# Substitutions in a minibinder against an Aquimarina META domain-containing protein

The target is a META domain-containing protein from Aquimarina, possibly one domain of it.

Target sequence: MKYSFSITFLALLLLINCNSTSSAKQDKTLTPNQSEPDGTYLVTKLYGEDVSEHKLTIVFDSEKKTISGFSGCNTYSCGYTIEKENISFGLPMYSKMYCAKTDQLEKDFFKALSETQLKNTNKSLLKLSNNTTEAIVAKKEQ

Starting binder, 65 residues: GKEDYEVLAEDENGKVKYFRVNDDDDVEEIDKVSKKYLYFEYDPDESEEELKEQIIKQAKNLKSQ

This is the structural model for those sequences.
Amino acid sequence: MKYSFSITFLALLLLINCNSTSSAKQDKTLTPNQSEPDGTYLVTKLYGEDVSEHKLTIVFDSEKKTISGFSGCNTYSCGYTIEKENISFGLPMYSKMYCAKTDQLEKDFFKALSETQLKNTNKSLLKLSNNTTEAIVAKKEQ
Amino acid sequence: GKEDYEVLAEDENGKVKYFRVNDDDDVEEIDKVSKKYLYFEYDPDESEEELKEQIIKQAKNLKSQ
């Protein structure tokens, strides 16, 4: 009954519970997803704006380490490197068309890709971000 | 043929190179592109071999879409 060793273990368990509760309140904490994204994603938000009507796509090919898709006026392709939650996109190759109505959207989309440093894949949701901005939210196409 | 791509590759200093990519992963430098071409911005510090590898990889990816 006087095993002080057992009392010390109970106190440690209580401290662990408090720490877990405190961590759960941080809404900025991203849980890295270890699985590499693959397949087609439809972009729903770009810099916080709903862009779903524009049908922007990001198609991951995890074997070739490329993405491709529709960027608002053009089709595009770019390479990427990835390690855990860290991802970096290379310079894109794209068709050379001009669409006045979506020109700025396309520039913003490519800028968002170029600034990406982190990915989070949670269920069917993909988020691409850096330390300050979550520029892209996309949903996996079924 | 109609599966070939022409590529205008430009570095950040405005130096331009032109390429044709065919189905057999052959890339050759050409003197100019036609009206329809792909655009690619490349890092001038990369070797010509690295540039050609990126062009093949990305042009094939566009073809498969």

The target site comprises strand residues Thr66 to Ser68 and Thr75 to Gly79, with loop residues Lys64 and Leu91 to Lys96. The binder lays strand 4 along the latter loop and sets helix 1 against the strands.

All structures and binding outcomes are computed predictions, not measurements. Each round modifies the reference, the best design so far.

## Round 1: p.Leu38Ile + p.Glu41Arg

Placed in the starting binder, p.Leu38Ile + p.Glu41Arg shifts predicted binding unfavorably. On strand 4, binder Leu38 originally rests against target Met93 and Ser95, and binder Glu41 against target Leu91. The variant cannot be placed reliably, and the effects of altered branching and charge reversal are not separable.

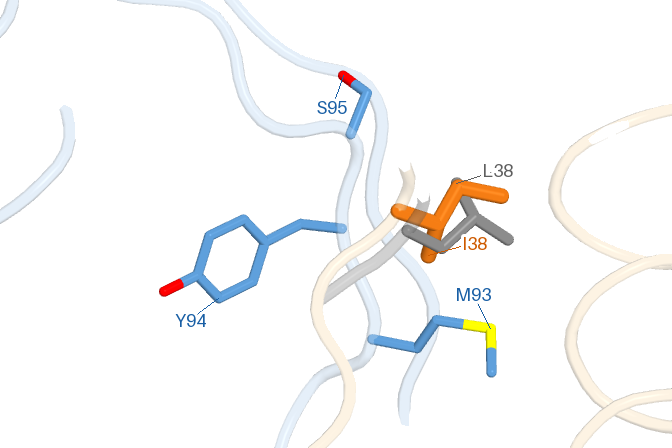
Binder p.Leu38Ile beside target Met93, Tyr94 and Ser95, with the old side chain gray, the new one orange and target residues blue. Throughout, dashed lines are the polar contacts of just the one model drawn; some don't hold up in repeat predictions, and the text doesn't count them.

## Round 2: p.Gln58Asn

If p.Gln58Asn is introduced, binding is predicted to improve. The shorter amide on helix 1 keeps its hydrogen bonds to target Ser77 and the Cys78 backbone, and still meets target Met93. Packing against Cys78 disappears, as does the bond from binder Gln65 to target Ser68. Making the same bonds with a less flexible side chain may explain the gain. Asn58 is carried forward.

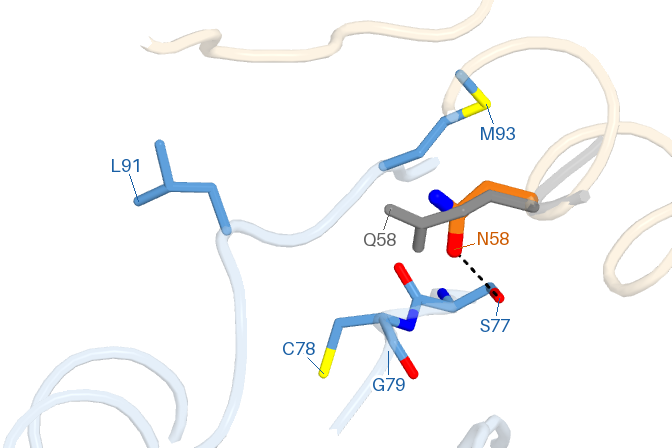
Binder p.Gln58Asn with target Ser77, Cys78 and Met93.

## Round 3: p.Tyr39Phe + p.Asn58Glu + p.Leu62Asn

There is reason to expect that p.Tyr39Phe + p.Asn58Glu + p.Leu62Asn makes binding much weaker. In the reference, binder Tyr39 pairs backbone to backbone with target Tyr94, and binder Leu62 covers target Thr75, Tyr76, Ser77 and Met93. No dependable complex emerges. Charging the neutral amide and making the leucine position polar are plausible costs, though neither is isolated.

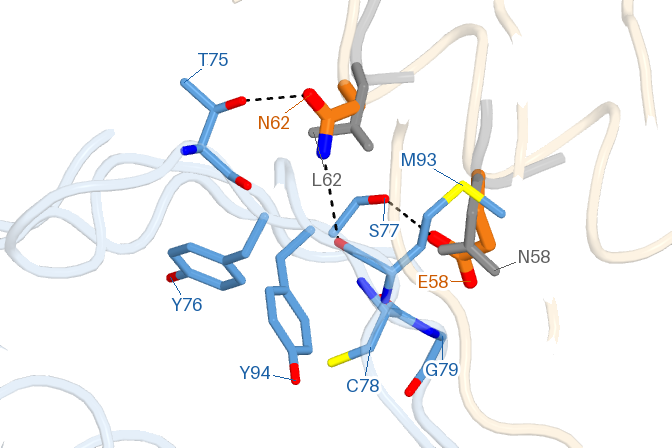
Binder p.Leu62Asn and p.Asn58Glu with target Thr75 to Gly79, Met93 and Tyr94.

## Round 4: p.Val7Ser + p.Tyr37Glu

Relative to the reference, p.Val7Ser + p.Tyr37Glu sharply reduces predicted binding. Binder Val7, on strand 1, touches target Met93, while binder Tyr37, in a loop, lies against target Lys96. The variant's placement is uncertain. Both substitutions remove nonpolar surface, and any attraction between glutamate and lysine apparently fails to compensate.

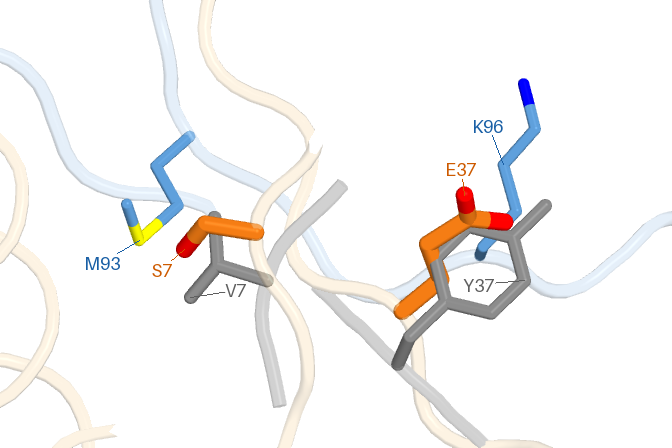
Binder p.Tyr37Glu and p.Val7Ser, overlaid on the earlier pose, with target Met93 and Lys96.

## Round 5: p.Val7Tyr

The model indicates that p.Val7Tyr greatly weakens the interface. No reliable arrangement is found, but the space that valine occupies beside target Met93 may be too small for an aromatic ring.

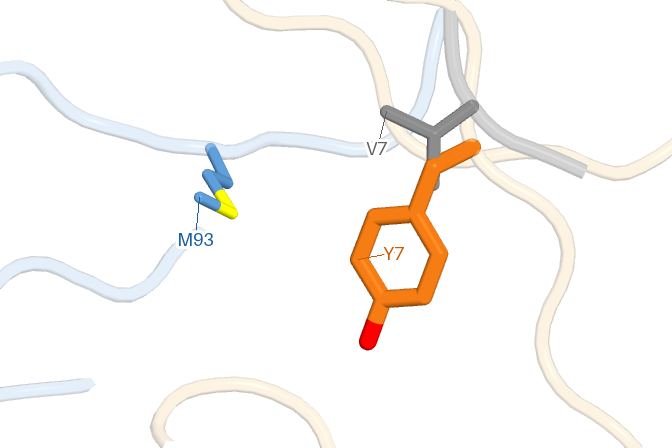
Binder p.Val7Tyr with target Met93.

## Round 6: p.Ile55Leu + p.Lys57Ile

The p.Ile55Leu + p.Lys57Ile change seems to help predicted binding greatly. On helix 1, binder Leu55 only grazes target Met93, against which isoleucine packs. Binder Ile57 gives up lysine's hydrogen bond to the target Lys64 backbone but stays against Thr66, and binder Gln65 gains contact with target Thr75. Isoleucine may suit threonine's methyl group, although the contacts do not explain so large a gain. Both substitutions enter the reference.

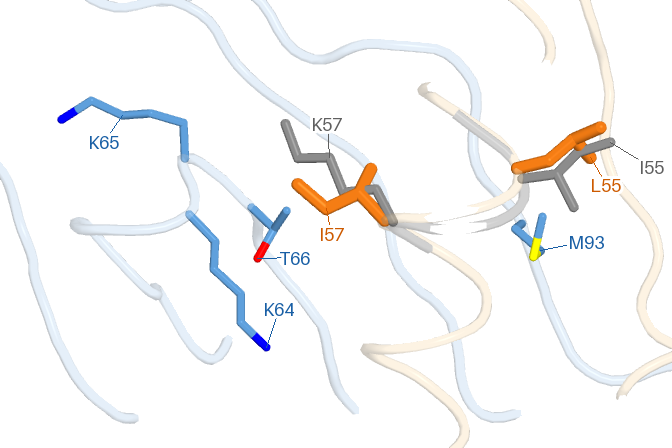
Binder p.Lys57Ile and p.Ile55Leu with target Lys64, Thr66 and Met93.

## Round 7: p.Phe40Tyr + p.Leu55Met

In the reference, p.Phe40Tyr + p.Leu55Met shifts modeled binding very unfavorably. Binder Tyr40, on strand 4, adds target Leu91 to its Pro92 and Met93 contacts, and binder Met55 meets Met93 more fully than leucine does. However, binder Ile57 leaves target Thr66. The new side chains may crowd the loop and displace the helix.

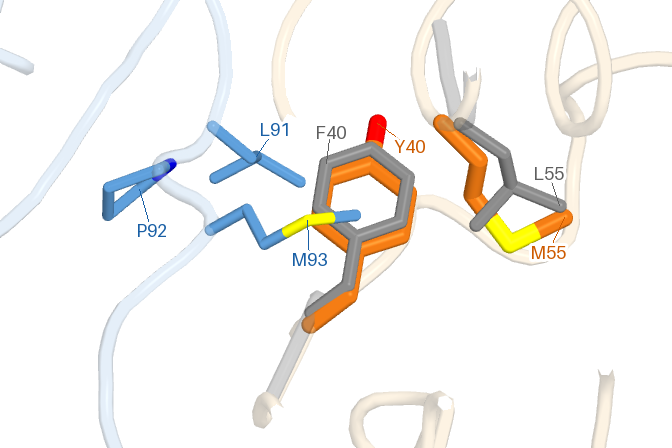
Binder p.Phe40Tyr and p.Leu55Met with target Leu91, Pro92 and Met93.

## Round 8: p.Tyr5Ile + p.Leu38Phe + p.Phe40Met

If p.Tyr5Ile + p.Leu38Phe + p.Phe40Met is introduced, binding is expected to improve. Binder Ile5, on strand 1, brushes target Met93, whereas tyrosine has no stable contact. Binder position 38 extends its reach from target Met93 to Tyr94 and Ser95, while binder Met40 keeps Met93 and releases target Pro92. Binder Asn61 also gains contact with target Ser68. Joint repacking around Met93 is a plausible cause, and all three substitutions are retained.

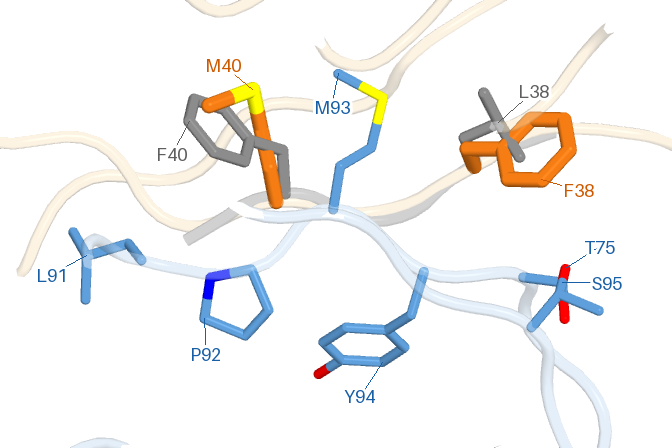
Binder p.Leu38Phe and p.Phe40Met with target Thr75 and Leu91 to Ser95.

## Round 9: p.Tyr39Trp + p.Ile57Val

The expectation is that p.Tyr39Trp + p.Ile57Val makes binding weaker. Binder Trp39 preserves the backbone bond to target Tyr94 and the packing against Tyr94 and Lys96, and binder Val57 still meets target Thr66. These unchanged contacts leave the decline unexplained.

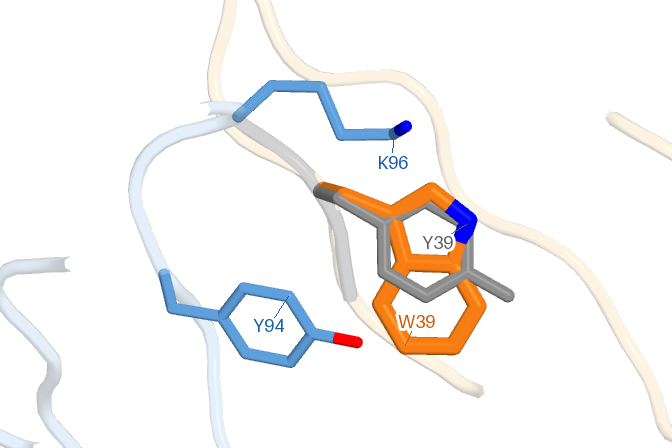
Binder p.Tyr39Trp with target Tyr94 and Lys96, the old binder overlaid on the new pose.

## Round 10: p.Phe38Thr + p.Leu55Tyr + p.Gln65Glu

What p.Phe38Thr + p.Leu55Tyr + p.Gln65Glu does to predicted binding is reduce it severely. The substitutions remove a ring lying across target Met93 to Ser95, add bulk near Met93, and charge the terminal side chain that bonds to target Ser68. Any could contribute, and there is no trustworthy pose to distinguish them.

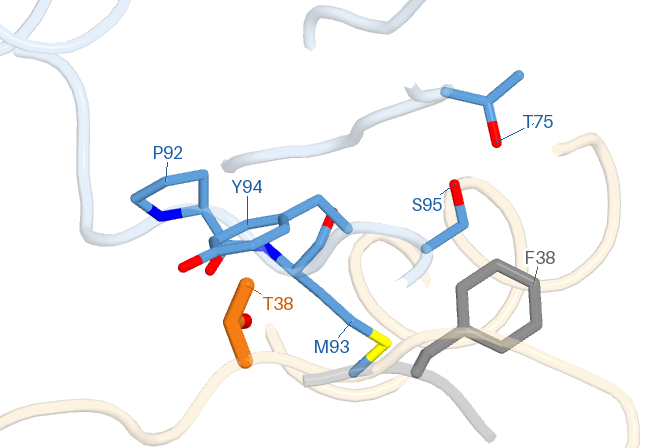
Binder p.Phe38Thr, overlaid on the earlier pose, with target Met93, Tyr94 and Ser95.

## Round 11: p.Tyr39Ser + p.Asp43Ser + p.Gln65His

According to the model, p.Tyr39Ser + p.Asp43Ser + p.Gln65His greatly weakens the interface. Binder Ser39 keeps the backbone bond and its contacts with target Tyr94 and Lys96, presumably over less surface. Binder loop position 43 loses a faint contact with target Leu91, and binder His65 merely brushes target Ser68, without glutamine's hydrogen bond. These losses may add up.

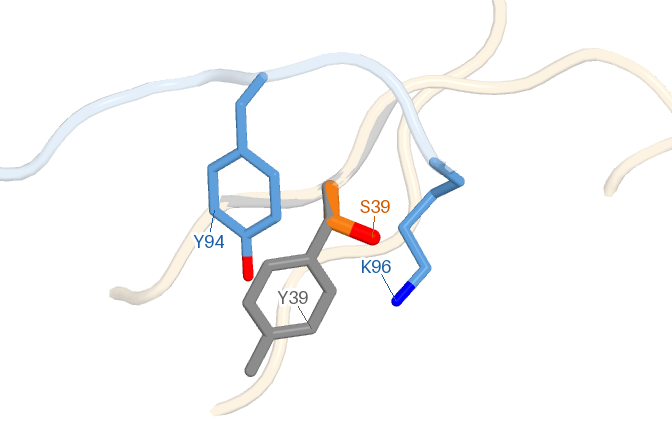
Binder p.Tyr39Ser with target Tyr94 and Lys96.

## Round 12: p.Phe38Val

The p.Phe38Val change seems to do essentially nothing to predicted binding. Valine still reaches target Met93, Tyr94 and Ser95, although binder Asn61 loses contact with target Ser68. A smaller hydrophobic residue appears sufficient here. The reference keeps Phe38.

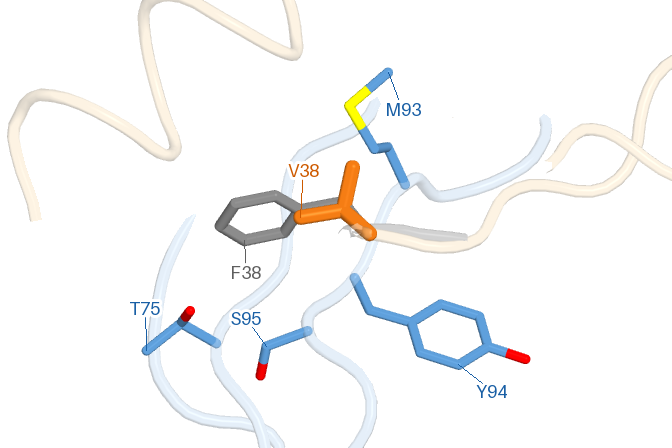
Binder p.Phe38Val with target Thr75, Met93, Tyr94 and Ser95.

## Round 13: p.Tyr39Leu + p.Asn58Tyr + p.Leu62Asn

Placed in the reference, p.Tyr39Leu + p.Asn58Tyr + p.Leu62Asn causes a large unfavorable shift in computed binding. The binder loses the ring beside target Tyr94 and Lys96, the amide bonded to target Ser77 and Cys78, and the leucine spanning target Thr75 to Ser77 and Met93. No pose is convincing. Round 3 shares p.Leu62Asn, which casts suspicion on that substitution without isolating it.

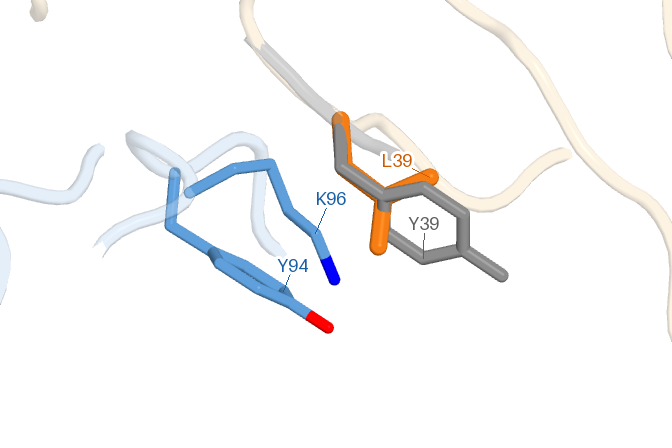
Binder p.Tyr39Leu, overlaid on the earlier pose, with target Tyr94 and Lys96.

## Round 14: p.Asn61Ala

If p.Asn61Ala is introduced, predicted binding stays about the same. This helix position trades hydrogen bonds to target Thr66 and Ser77 for simple packing against Thr66. Binder Asn58 gains a backbone hydrogen bond with Ser77, and binder Gln65 settles against target Ser68, possibly compensating. Asn61 stays in the reference.

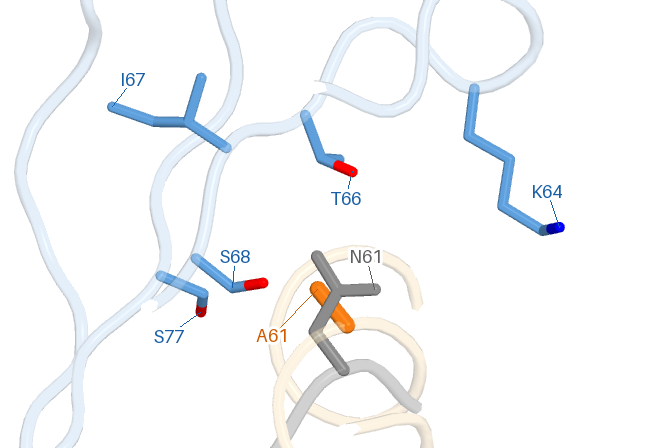
Binder p.Asn61Ala with target Thr66, Ser68 and Ser77.

## Round 15: p.Glu41Tyr

There is reason to expect weaker binding from p.Glu41Tyr. On strand 4, glutamate skims target Leu91 and Pro92, whereas tyrosine rests against Leu91. The fuller contact does not account for the decline.

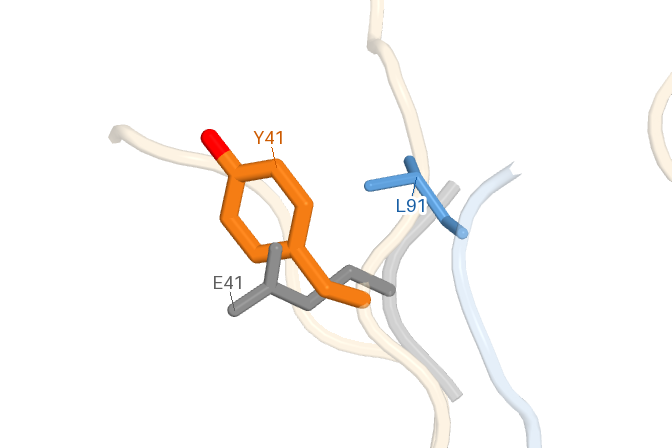
Binder p.Glu41Tyr with target Leu91.

## Round 16: p.Ile56Ala

Relative to the reference, p.Ile56Ala has essentially no effect on modeled binding. Neither side chain at this helix position makes lasting contact with the target, which probably explains the tolerance. Ile56 is kept.

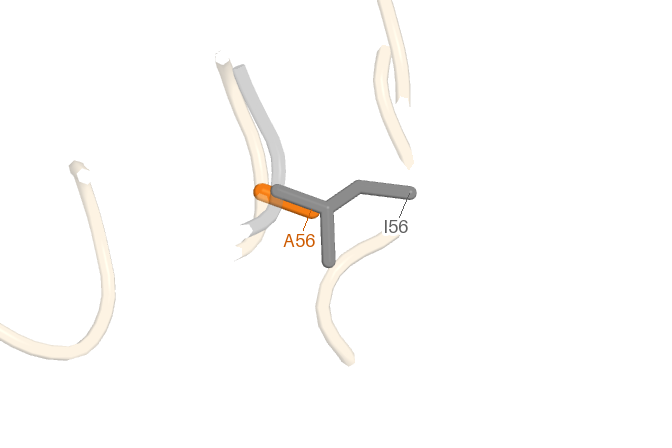
Binder p.Ile56Ala, with no target residue near enough to draw.

## Round 17: p.Asp43Phe + p.Lys60Arg + p.Leu62Arg

The model says p.Asp43Phe + p.Lys60Arg + p.Leu62Arg severely weakens the interface. Binder Asp43 and Lys60 only graze target Leu91 and Lys64, respectively, whereas binder Leu62 is broadly packed. A charge in place of that leucine is the likeliest cost, but the substitutions come together and the variant's pose is unresolved.

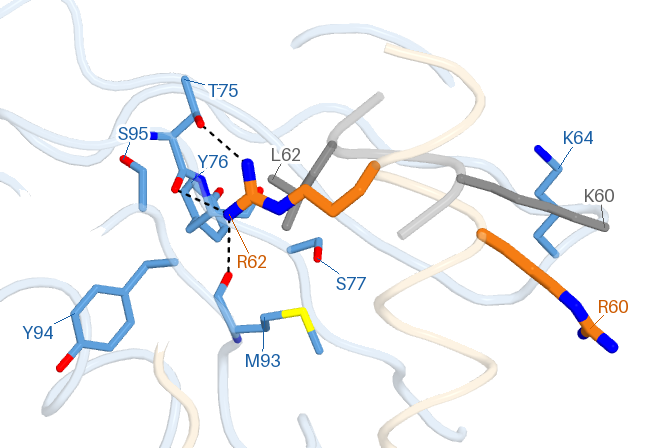
Binder p.Leu62Arg and p.Lys60Arg with target Lys64, Thr75 to Ser77 and Met93.

## Round 18: p.Tyr37Leu

The p.Tyr37Leu change seems to hurt predicted binding greatly. Tyrosine lies against target Lys96, which leucine hardly reaches. An aromatic face can engage both lysine's aliphatic stem and its charge, so hydrophobicity alone may be insufficient here.

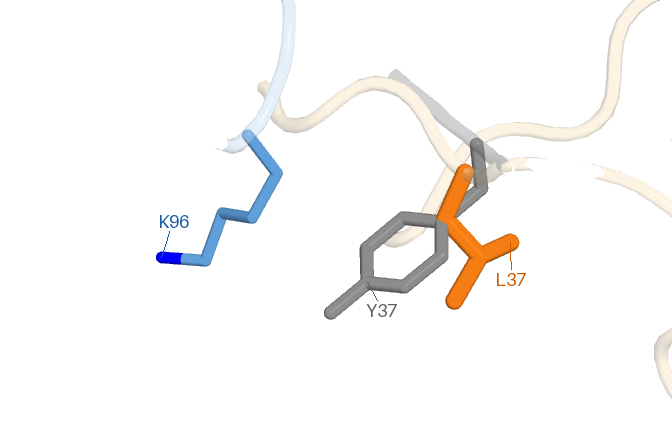
Binder p.Tyr37Leu with target Lys96.

## Final design and site preferences

The best design is the round 8 variant, carrying p.Tyr5Ile + p.Leu38Phe + p.Phe40Met + p.Ile55Leu + p.Lys57Ile + p.Gln58Asn. Its interface is modeled with confidence, and its predicted binding is far better than that of the start.

Final sequence: GKEDIEVLAEDENGKVKYFRVNDDDDVEEIDKVSKKYFYMEYDPDESEEELKEQLIINAKNLKSQ

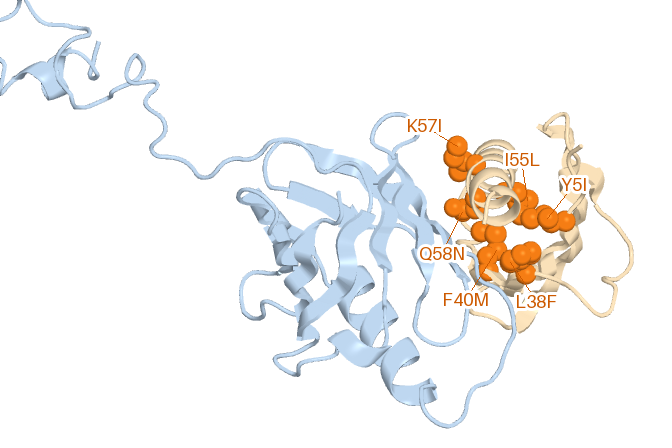
The final complex, with the target pale blue, the binder pale orange and side chains that differ from the start as orange spheres.

The predictions favor a binder that surrounds target Met93 with well-fitted nonpolar side chains: compact valine at binder position 7, phenylalanine or valine at 38, methionine at 40 and leucine at 62. Along the target loop, they favor binder Tyr37 against target Lys96 and binder Tyr39 paired with target Tyr94. Over the target strands, they favor a short neutral amide at binder position 58, bonded to target Ser77 and Cys78, and the binder's Leu55 and Ile57 pair, with isoleucine against target Thr66. Binder Gln65 adds a hydrogen bond to target Ser68, while binder positions 56 and 61 tolerate alanine.

The predictions disfavor tyrosine at binder positions 7 and 41 and leucine at 37. Less certainly, because the evidence comes from combined substitutions, they also argue against polar or charged residues at 62, replacement of Tyr39, and longer or bulkier residues at 55 and 58.